Side-chain swaps in a minibinder against a streptococcal cyclophilin-like domain

The binder covered a surface made mostly of strands, where tyrosines lay among charged side chains, on a cyclophilin-like domain-containing protein from Streptococcus constellatus. The 67-residue minibinder met this surface chiefly with its second helix. All structures and binding effects described here were computed, not measured.

Target sequence: MQLTINGQIITVDWADNPTVTALYNQVKNQPIEIKVRDYASMEKVGKLPETLPSSNEQISTDAGDITLYNGRDLAFYYNPNNYSLTPIGKIQGMSKDEIRRLLTSQKEMTVRFSSTD

Starting binder: GLPSGETLEEILERAIVVAADAIEDDEDSEWFRWSALRFADEQGLDLTPEEQVAFQREALRRYRASQ

Co-folded model of the target and the binder:
């Protein structure tokens, strides 16, 4: 499964849970493209087209964490938070400063999940 | 009881401030309502679905009245 943010390919270490499996299965059928925007100077958030099962954990997020809130609100973190969320993945190959610069570079950004066939 | 010791009214007022800061213009009512509810949930406010609708509608109503 490939992630792009404004067309930039983002390497992700995907979480191992039923939620990520469900996301992968949806993406295999049809790419997911959503717009994301800032909440609380902490994360970029967008709504998935379909609700996924929750696998909530108490998480201390930081720049690079990708999470799901209430099975539908996908978040890309660039500052710390501590909350009950479903882990989706962690951005790899970028420093925290690079991730913060990327995720605060525009008010609204486009994220796309696609199959890696 | 709420973890912060705040009343529902106090959380509603703070939610309006957070949600107003999250939007770019007053037409962005869906993002305003989402942000207000997300803030309330983060504060430990356990609302039923009906109460969630009432909470976000009242937040938006007060915000618009203050503009």
């Amino acid at each position: 499964m490939q992630l792009t943010i404004n067309g930039q390919i983002i390497t992700v270490d995907w979480a191992d849970n039923p939620t990520v499996t469900a996301l992968y299965n949806q993406v295999k059928n049809q790419p997911i493209e959503i717009k994301v925007r800032d909440y609380a100077s902490m994360e970029k958030v967008g709504k998935l087209p379909e609700t996924l099962p929750s696998s909530n954990e108490q998480i201390s997020t930081d720049a690079g964490d990708i999470t799901l809130y209430n099975g539908r609100d996908l978040a890309f973190y660039y500052n710390p938070n501590n909350y009950s969320l479903t882990p989706i993945g962690k951005i790899q190959g970028m420093s925290k400063d690079e991730i913060r610069r990327l995720l605060t570079s525009q008010k609204e950004m486009t994220v796309r999940f696609s199959s890696t066939d | 009881g709420l973890p912060s010791g705040e009343t529902l009214e106090e959380i509603l007022e703070r939610a309006i401030v957070v949600a107003a800061d999250a939007i770019e213009d007053d037409e962005d009512s869906e993002w305003f309502r989402w942000s207000a509810l997300r803030f309330a949930d983060e504060q430990g406010l356990d609302l039923t679905p009906e109460e969630q609708v009432a909470f976000q509608r009242e937040a938006l109503r007060r915000y618009r009245a203050s503009q």

Each round made one or two swaps in the binder and was compared with the reference, the best design up to that point.

Round 1 made the swap I23V in the first helix, where Ile23 had no steady contact with the target. The predicted effect was neutral, and the swap was not kept. Valine made no steady contact either, although binder Val18 now rested against target Tyr39.

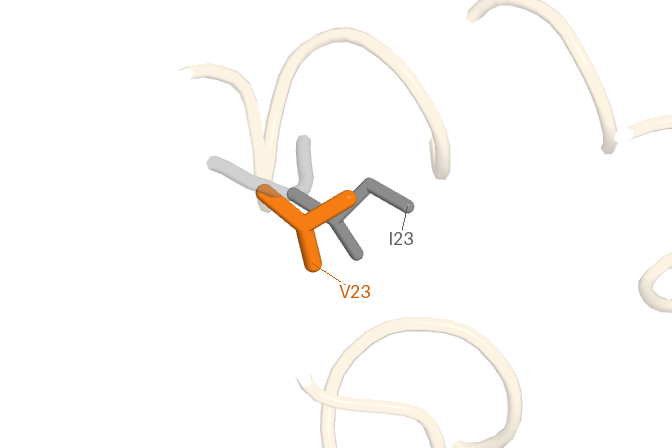
The I23V site, with no target residue close enough to draw; close-ups show the old side chain in gray, the new one in orange and target residues in blue. The close-ups each come from a single predicted structure, whose polar contacts are dashed; the discussion ignores those that don't recur across predictions.

In round 2, W31E replaced a second-helix tryptophan that lay against target Arg37, Tyr39 and Val45. The predicted effect was negative, and the variant could not be placed reliably on the target. Glutamate might pair with an arginine, but probably could not replace the broad surface of the indole ring.

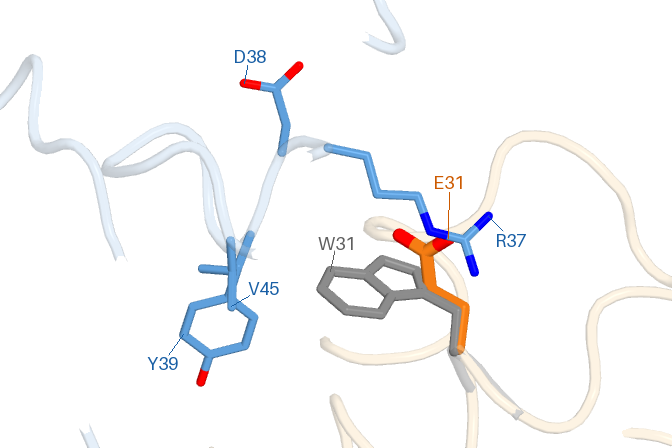
W31E laid onto the earlier pose, with target Arg37, Asp38, Tyr39 and Val45.

Round 3 tested D28Q at a loop aspartate that formed a salt bridge with target Arg37. This had a negative predicted effect and left the binding geometry uncertain. Glutamine can form hydrogen bonds but carries no charge, so the lost ion pair was the likely cause.

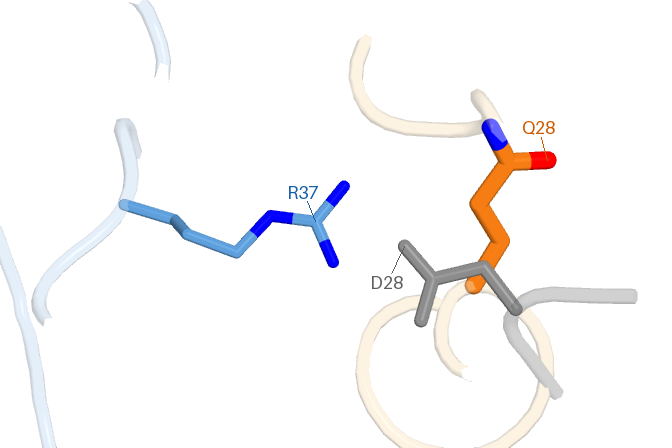
D28Q beside target Arg37.

Round 4 introduced S35V, where the binder's serine sat against target Tyr39. The predicted effect was again negative, with no well-defined complex. A branched side chain may have been too bulky so close to the ring.

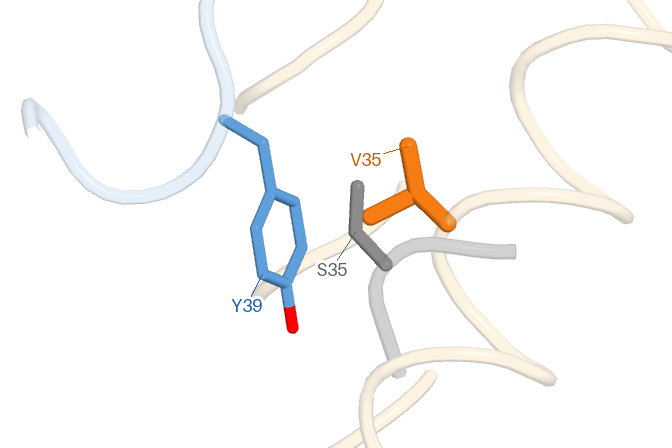
S35V beside target Tyr39.

Round 5 combined V18D and E42V. Binder Val18 only grazed target Tyr39, while Glu42 hydrogen-bonded to that tyrosine, lay against it and Tyr83, and sat near the like charge of target Glu43. The pair's predicted effect was negative, and the binder's placement was unresolved. Either a new charge near Tyr39 or the shorter reach of valine could have been responsible.

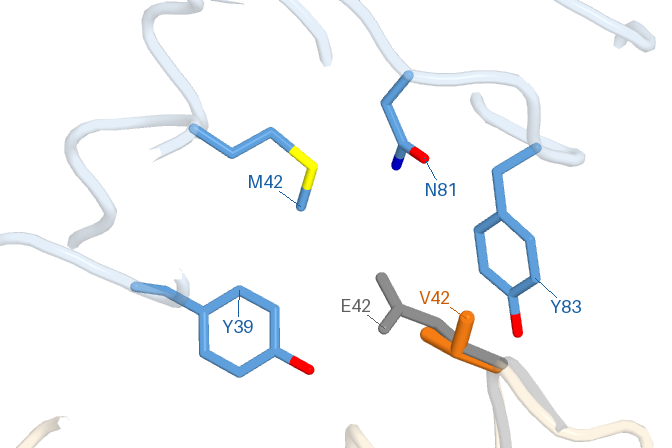
E42V laid onto the earlier pose, with target Tyr39, Met42, Asn81 and Tyr83.

In round 6, W34F changed a tryptophan that contacted target Tyr39, Val45, Tyr69 and Asp73 and hydrogen-bonded to the aspartate. A negative effect was predicted, without a dependable pose. Phenylalanine kept an aromatic ring but had no hydrogen-bond donor, which may have mattered beside this partly polar patch.

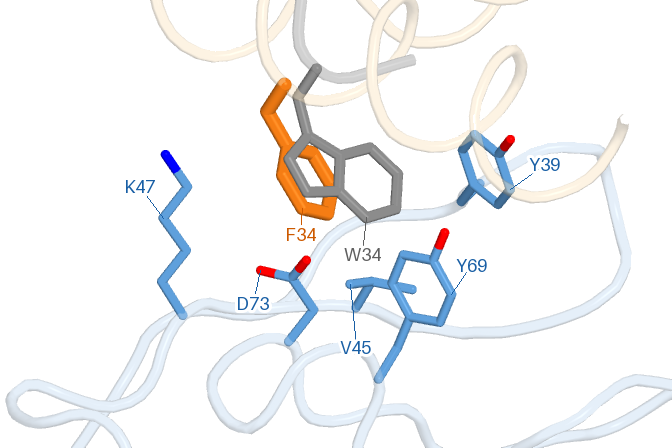
W34F with target Tyr39, Val45, Lys47, Tyr69 and Asp73.

Round 7 paired S35T with R38S. Binder Ser35 touched target Tyr39, and Arg38 lay along Tyr39 and Tyr69, formed a salt bridge with Glu43 and hydrogen-bonded to Tyr77. Together they had a negative predicted effect, and no clear binding mode emerged. Serine could hardly reach the arginine's partners, and threonine was branched like the earlier valine, so either swap may have contributed.

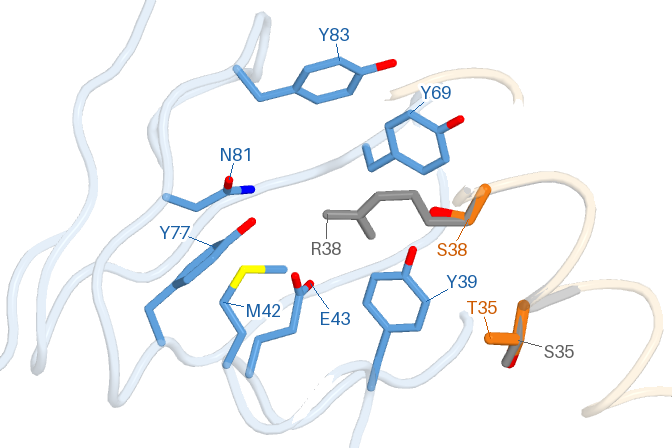
R38S and S35T laid onto the earlier pose, with target residues including Tyr39, Glu43, Tyr69 and Tyr77.

Round 8 changed the same arginine alone with R38L, at its meeting point with target Glu43 and the tyrosines. The predicted effect was negative and the pose uncertain. Leucine offered a nonpolar surface for the rings, which suggested that the arginine's charge, hydrogen bonding or length was also needed.

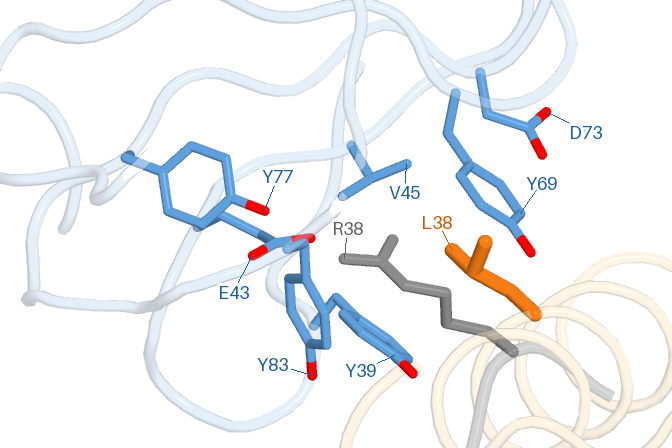
R38L with target residues including Tyr39, Glu43, Tyr69 and Tyr77.

Round 9 returned to binder Trp34 and its contacts with target Tyr39, Val45, Tyr69 and Asp73, this time with W34N. The predicted effect was positive, and this design became the reference. The binder shifted, bringing Asn34 against target Lys47. Binder Val18 now contacted target Tyr39 and Ala40, and Asp21 hydrogen-bonded to the backbone of target Ser41. In exchange, binder Trp31 left target Val45, and Arg38 and Asp41 lost their hydrogen bonds to target Tyr77 and Tyr83, respectively. A small polar residue perhaps allowed a new seating, whereas phenylalanine had kept much of tryptophan's bulk without its hydrogen bond.

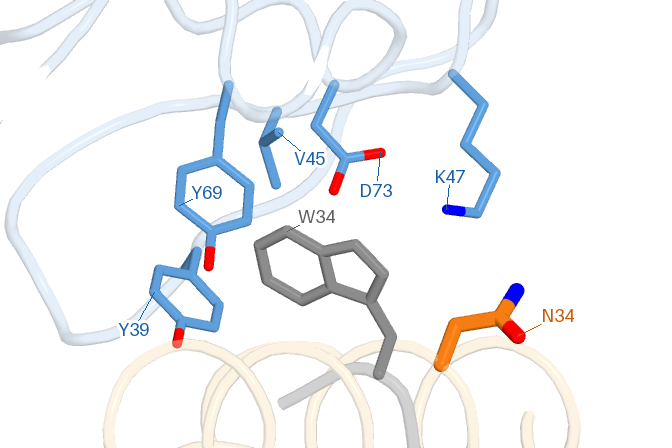
W34N with target Tyr39, Val45, Lys47, Tyr69 and Asp73.

Round 10 applied I23V and E24G to the new reference. Binder Ile23 brushed target Arg37 and Lys107, and Glu24, in the adjoining loop, lay against Lys107. The predicted effect was strongly negative, with no reliable placement. Lost contact with this basic patch or a looser loop might have contributed, but the two swaps could not be separated.

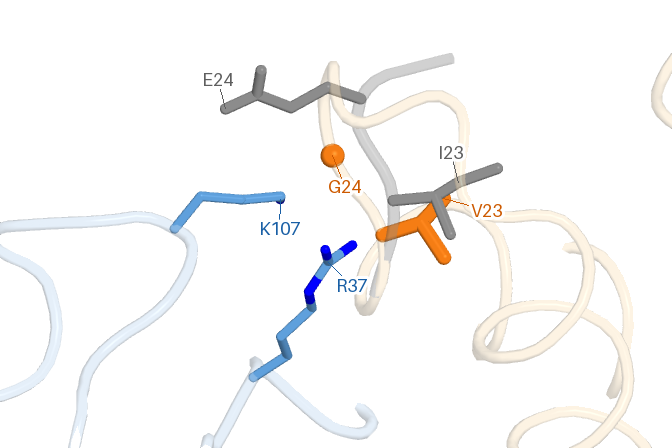
E24G and I23V laid onto the earlier pose, with target Arg37 and Lys107.

In round 11, E6M altered a binder loop residue with no steady target contact. The predicted effect was negligible, and the reference stayed. Methionine also remained clear of the interface, consistent with the lack of change.

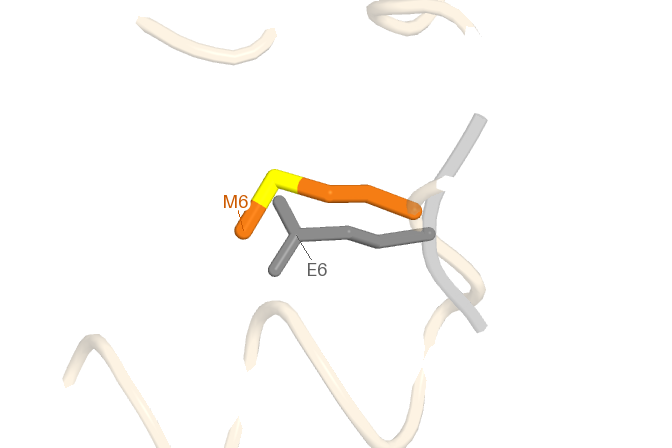
The E6M site, with no target residue close enough to draw.

Round 12 tested D46P at another binder loop position without a steady target contact. Its predicted effect was negative, and the complex was poorly defined. The contacts did not explain this, though proline may have constrained the loop after the second helix.

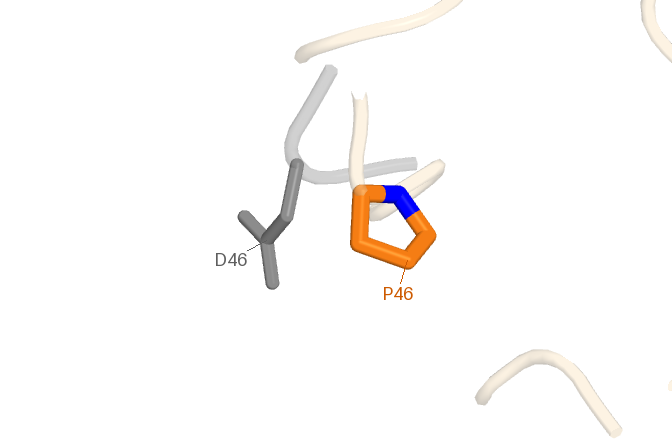
D46P laid onto the earlier pose, with no target residue close enough to draw.

Round 13 combined G1P and E42M. Binder Gly1 had no steady partner, while Glu42 lay against target Tyr39, Tyr69 and Tyr83, hydrogen-bonding to the first and making backbone hydrogen bonds with the other two. A large negative effect was predicted, and the binding mode was unclear. Methionine gave up the carboxylate's hydrogen bonding, but the proline's share of the result was unknown.

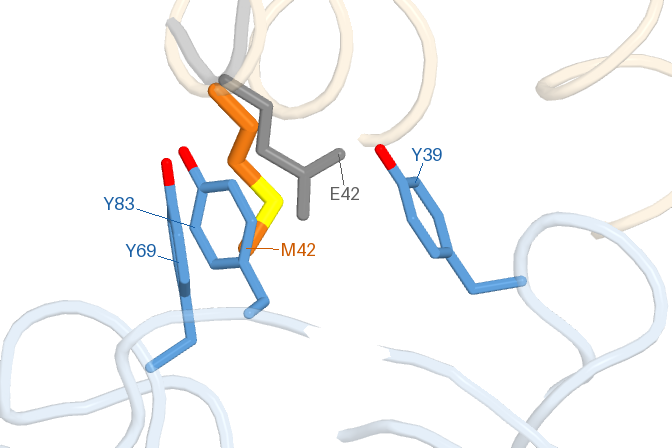
E42M laid onto the earlier pose, with target Tyr39, Tyr69 and Tyr83.

Round 14 brought together E24G and E42M, replacing the glutamate against target Lys107 and the one among the tyrosines. The predicted effect was strongly positive, and both swaps entered the reference. The pose shifted again. Binder Met42 nestled against target Tyr39, Met42 and Tyr83, while Gly24 only skimmed target Arg37. Binder Asp21 traded its hydrogen bonds with target Ser41 and Lys107 for a backbone hydrogen bond with Arg37. Binder Ala22 met target Tyr39, and Asp26 formed a salt bridge with target Lys47. Each swap had fared badly with a different partner, so neither could take the credit alone. Possibly glycine let the loop rearrange so that methionine could settle into the aromatic and nonpolar patch.

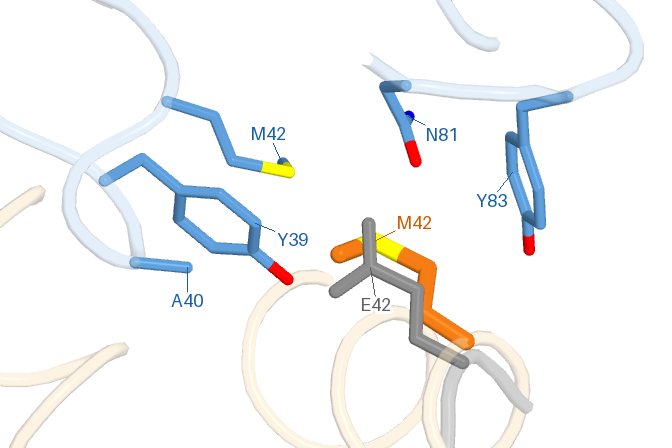
E42M with the old binder laid onto the new pose, beside target Tyr39, Ala40, Met42, Asn81 and Tyr83.

Round 15 made A22K and G24S, where the binder's alanine lay against target Tyr39 and its glycine lightly touched Arg37. The predicted effect was sharply negative, with no settled pose. Lysine may have crowded the tyrosine or repelled the nearby arginine, or serine may have restricted the loop.

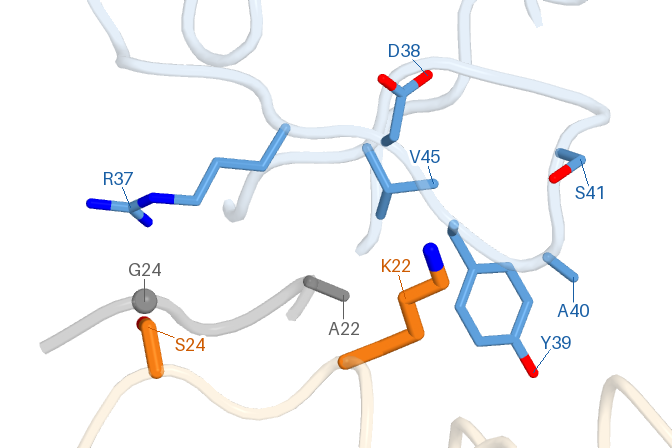
A22K and G24S with target residues including Arg37, Tyr39 and Ala40.

In round 16, D21R and D26T replaced the aspartate with a backbone hydrogen bond to target Arg37 and the one paired with target Lys47. The pair had a large negative predicted effect and gave no trustworthy complex. Placing a positive charge near Arg37 and removing the salt bridge were both plausible causes.

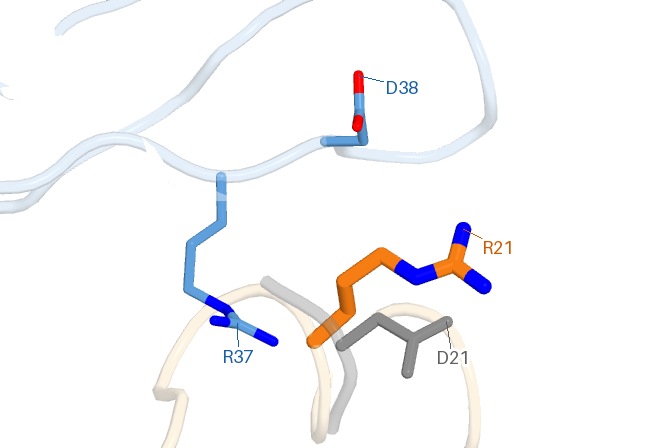
D21R laid onto the earlier pose, with target Arg37 and Asp38.

Round 17 tested W31F, at a tryptophan that now lay against target Gly46 and Lys47 and hydrogen-bonded to Asp73. The predicted effect was strongly negative, and the binder's position became uncertain. Phenylalanine lacked the indole NH and had a smaller ring. With the earlier glutamate result, this suggested that tryptophan itself suited the position in both poses.

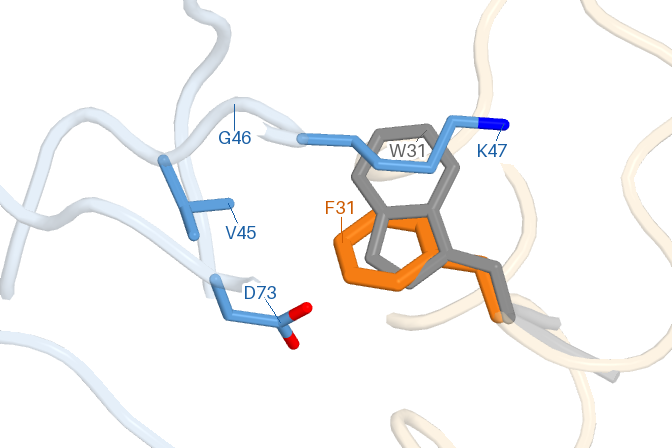
W31F laid onto the earlier pose, with target Val45, Gly46, Lys47 and Asp73.

The best design overall came from round 14 and carried E24G, W34N and E42M. It was predicted to bind far better than the starting design, with a confidently modelled interface.

Final binder: GLPSGETLEEILERAIVVAADAIGDDEDSEWFRNSALRFADMQGLDLTPEEQVAFQREALRRYRASQ

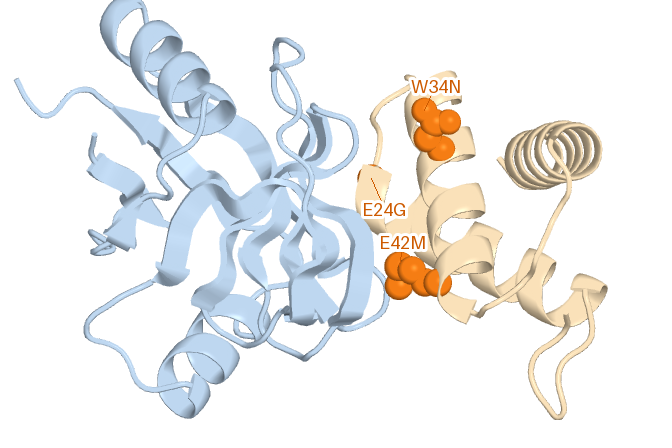
The final complex, with the target in pale blue, the binder in pale orange and the side chains that differ from the start as orange spheres.

On this target, the predictions favored a binder gathered around Tyr39, with small or nonpolar residues such as Val18, Ala22 and Ser35 beside the ring, and backbone hydrogen bonds to it from Ser35 and Phe39. They favored arginine at binder position 38, which in the final model lay along target Tyr39, Tyr69 and Tyr83 and reached Glu43 and Tyr77, while binder Asp41 hydrogen-bonded to Tyr83. Position 31 preferred tryptophan, able both to cover target Gly46 and Lys47 and to hydrogen-bond to Asp73. Acidic loop residues suited the basic edge, with binder Asp26 pairing with target Lys47, and Asp28 with Lys47 and Arg72. Asparagine was favored over aromatic residues at position 34, and methionine at 42 was favored only in company with glycine at 24.

The predictions argued against replacing binder Trp31 or Arg38, neutralizing Asp28, putting valine at position 35 or placing proline at 46. Less certainly, because the evidence came from paired swaps, they also disfavored positive charges at binder positions 21 and 22, near target Arg37.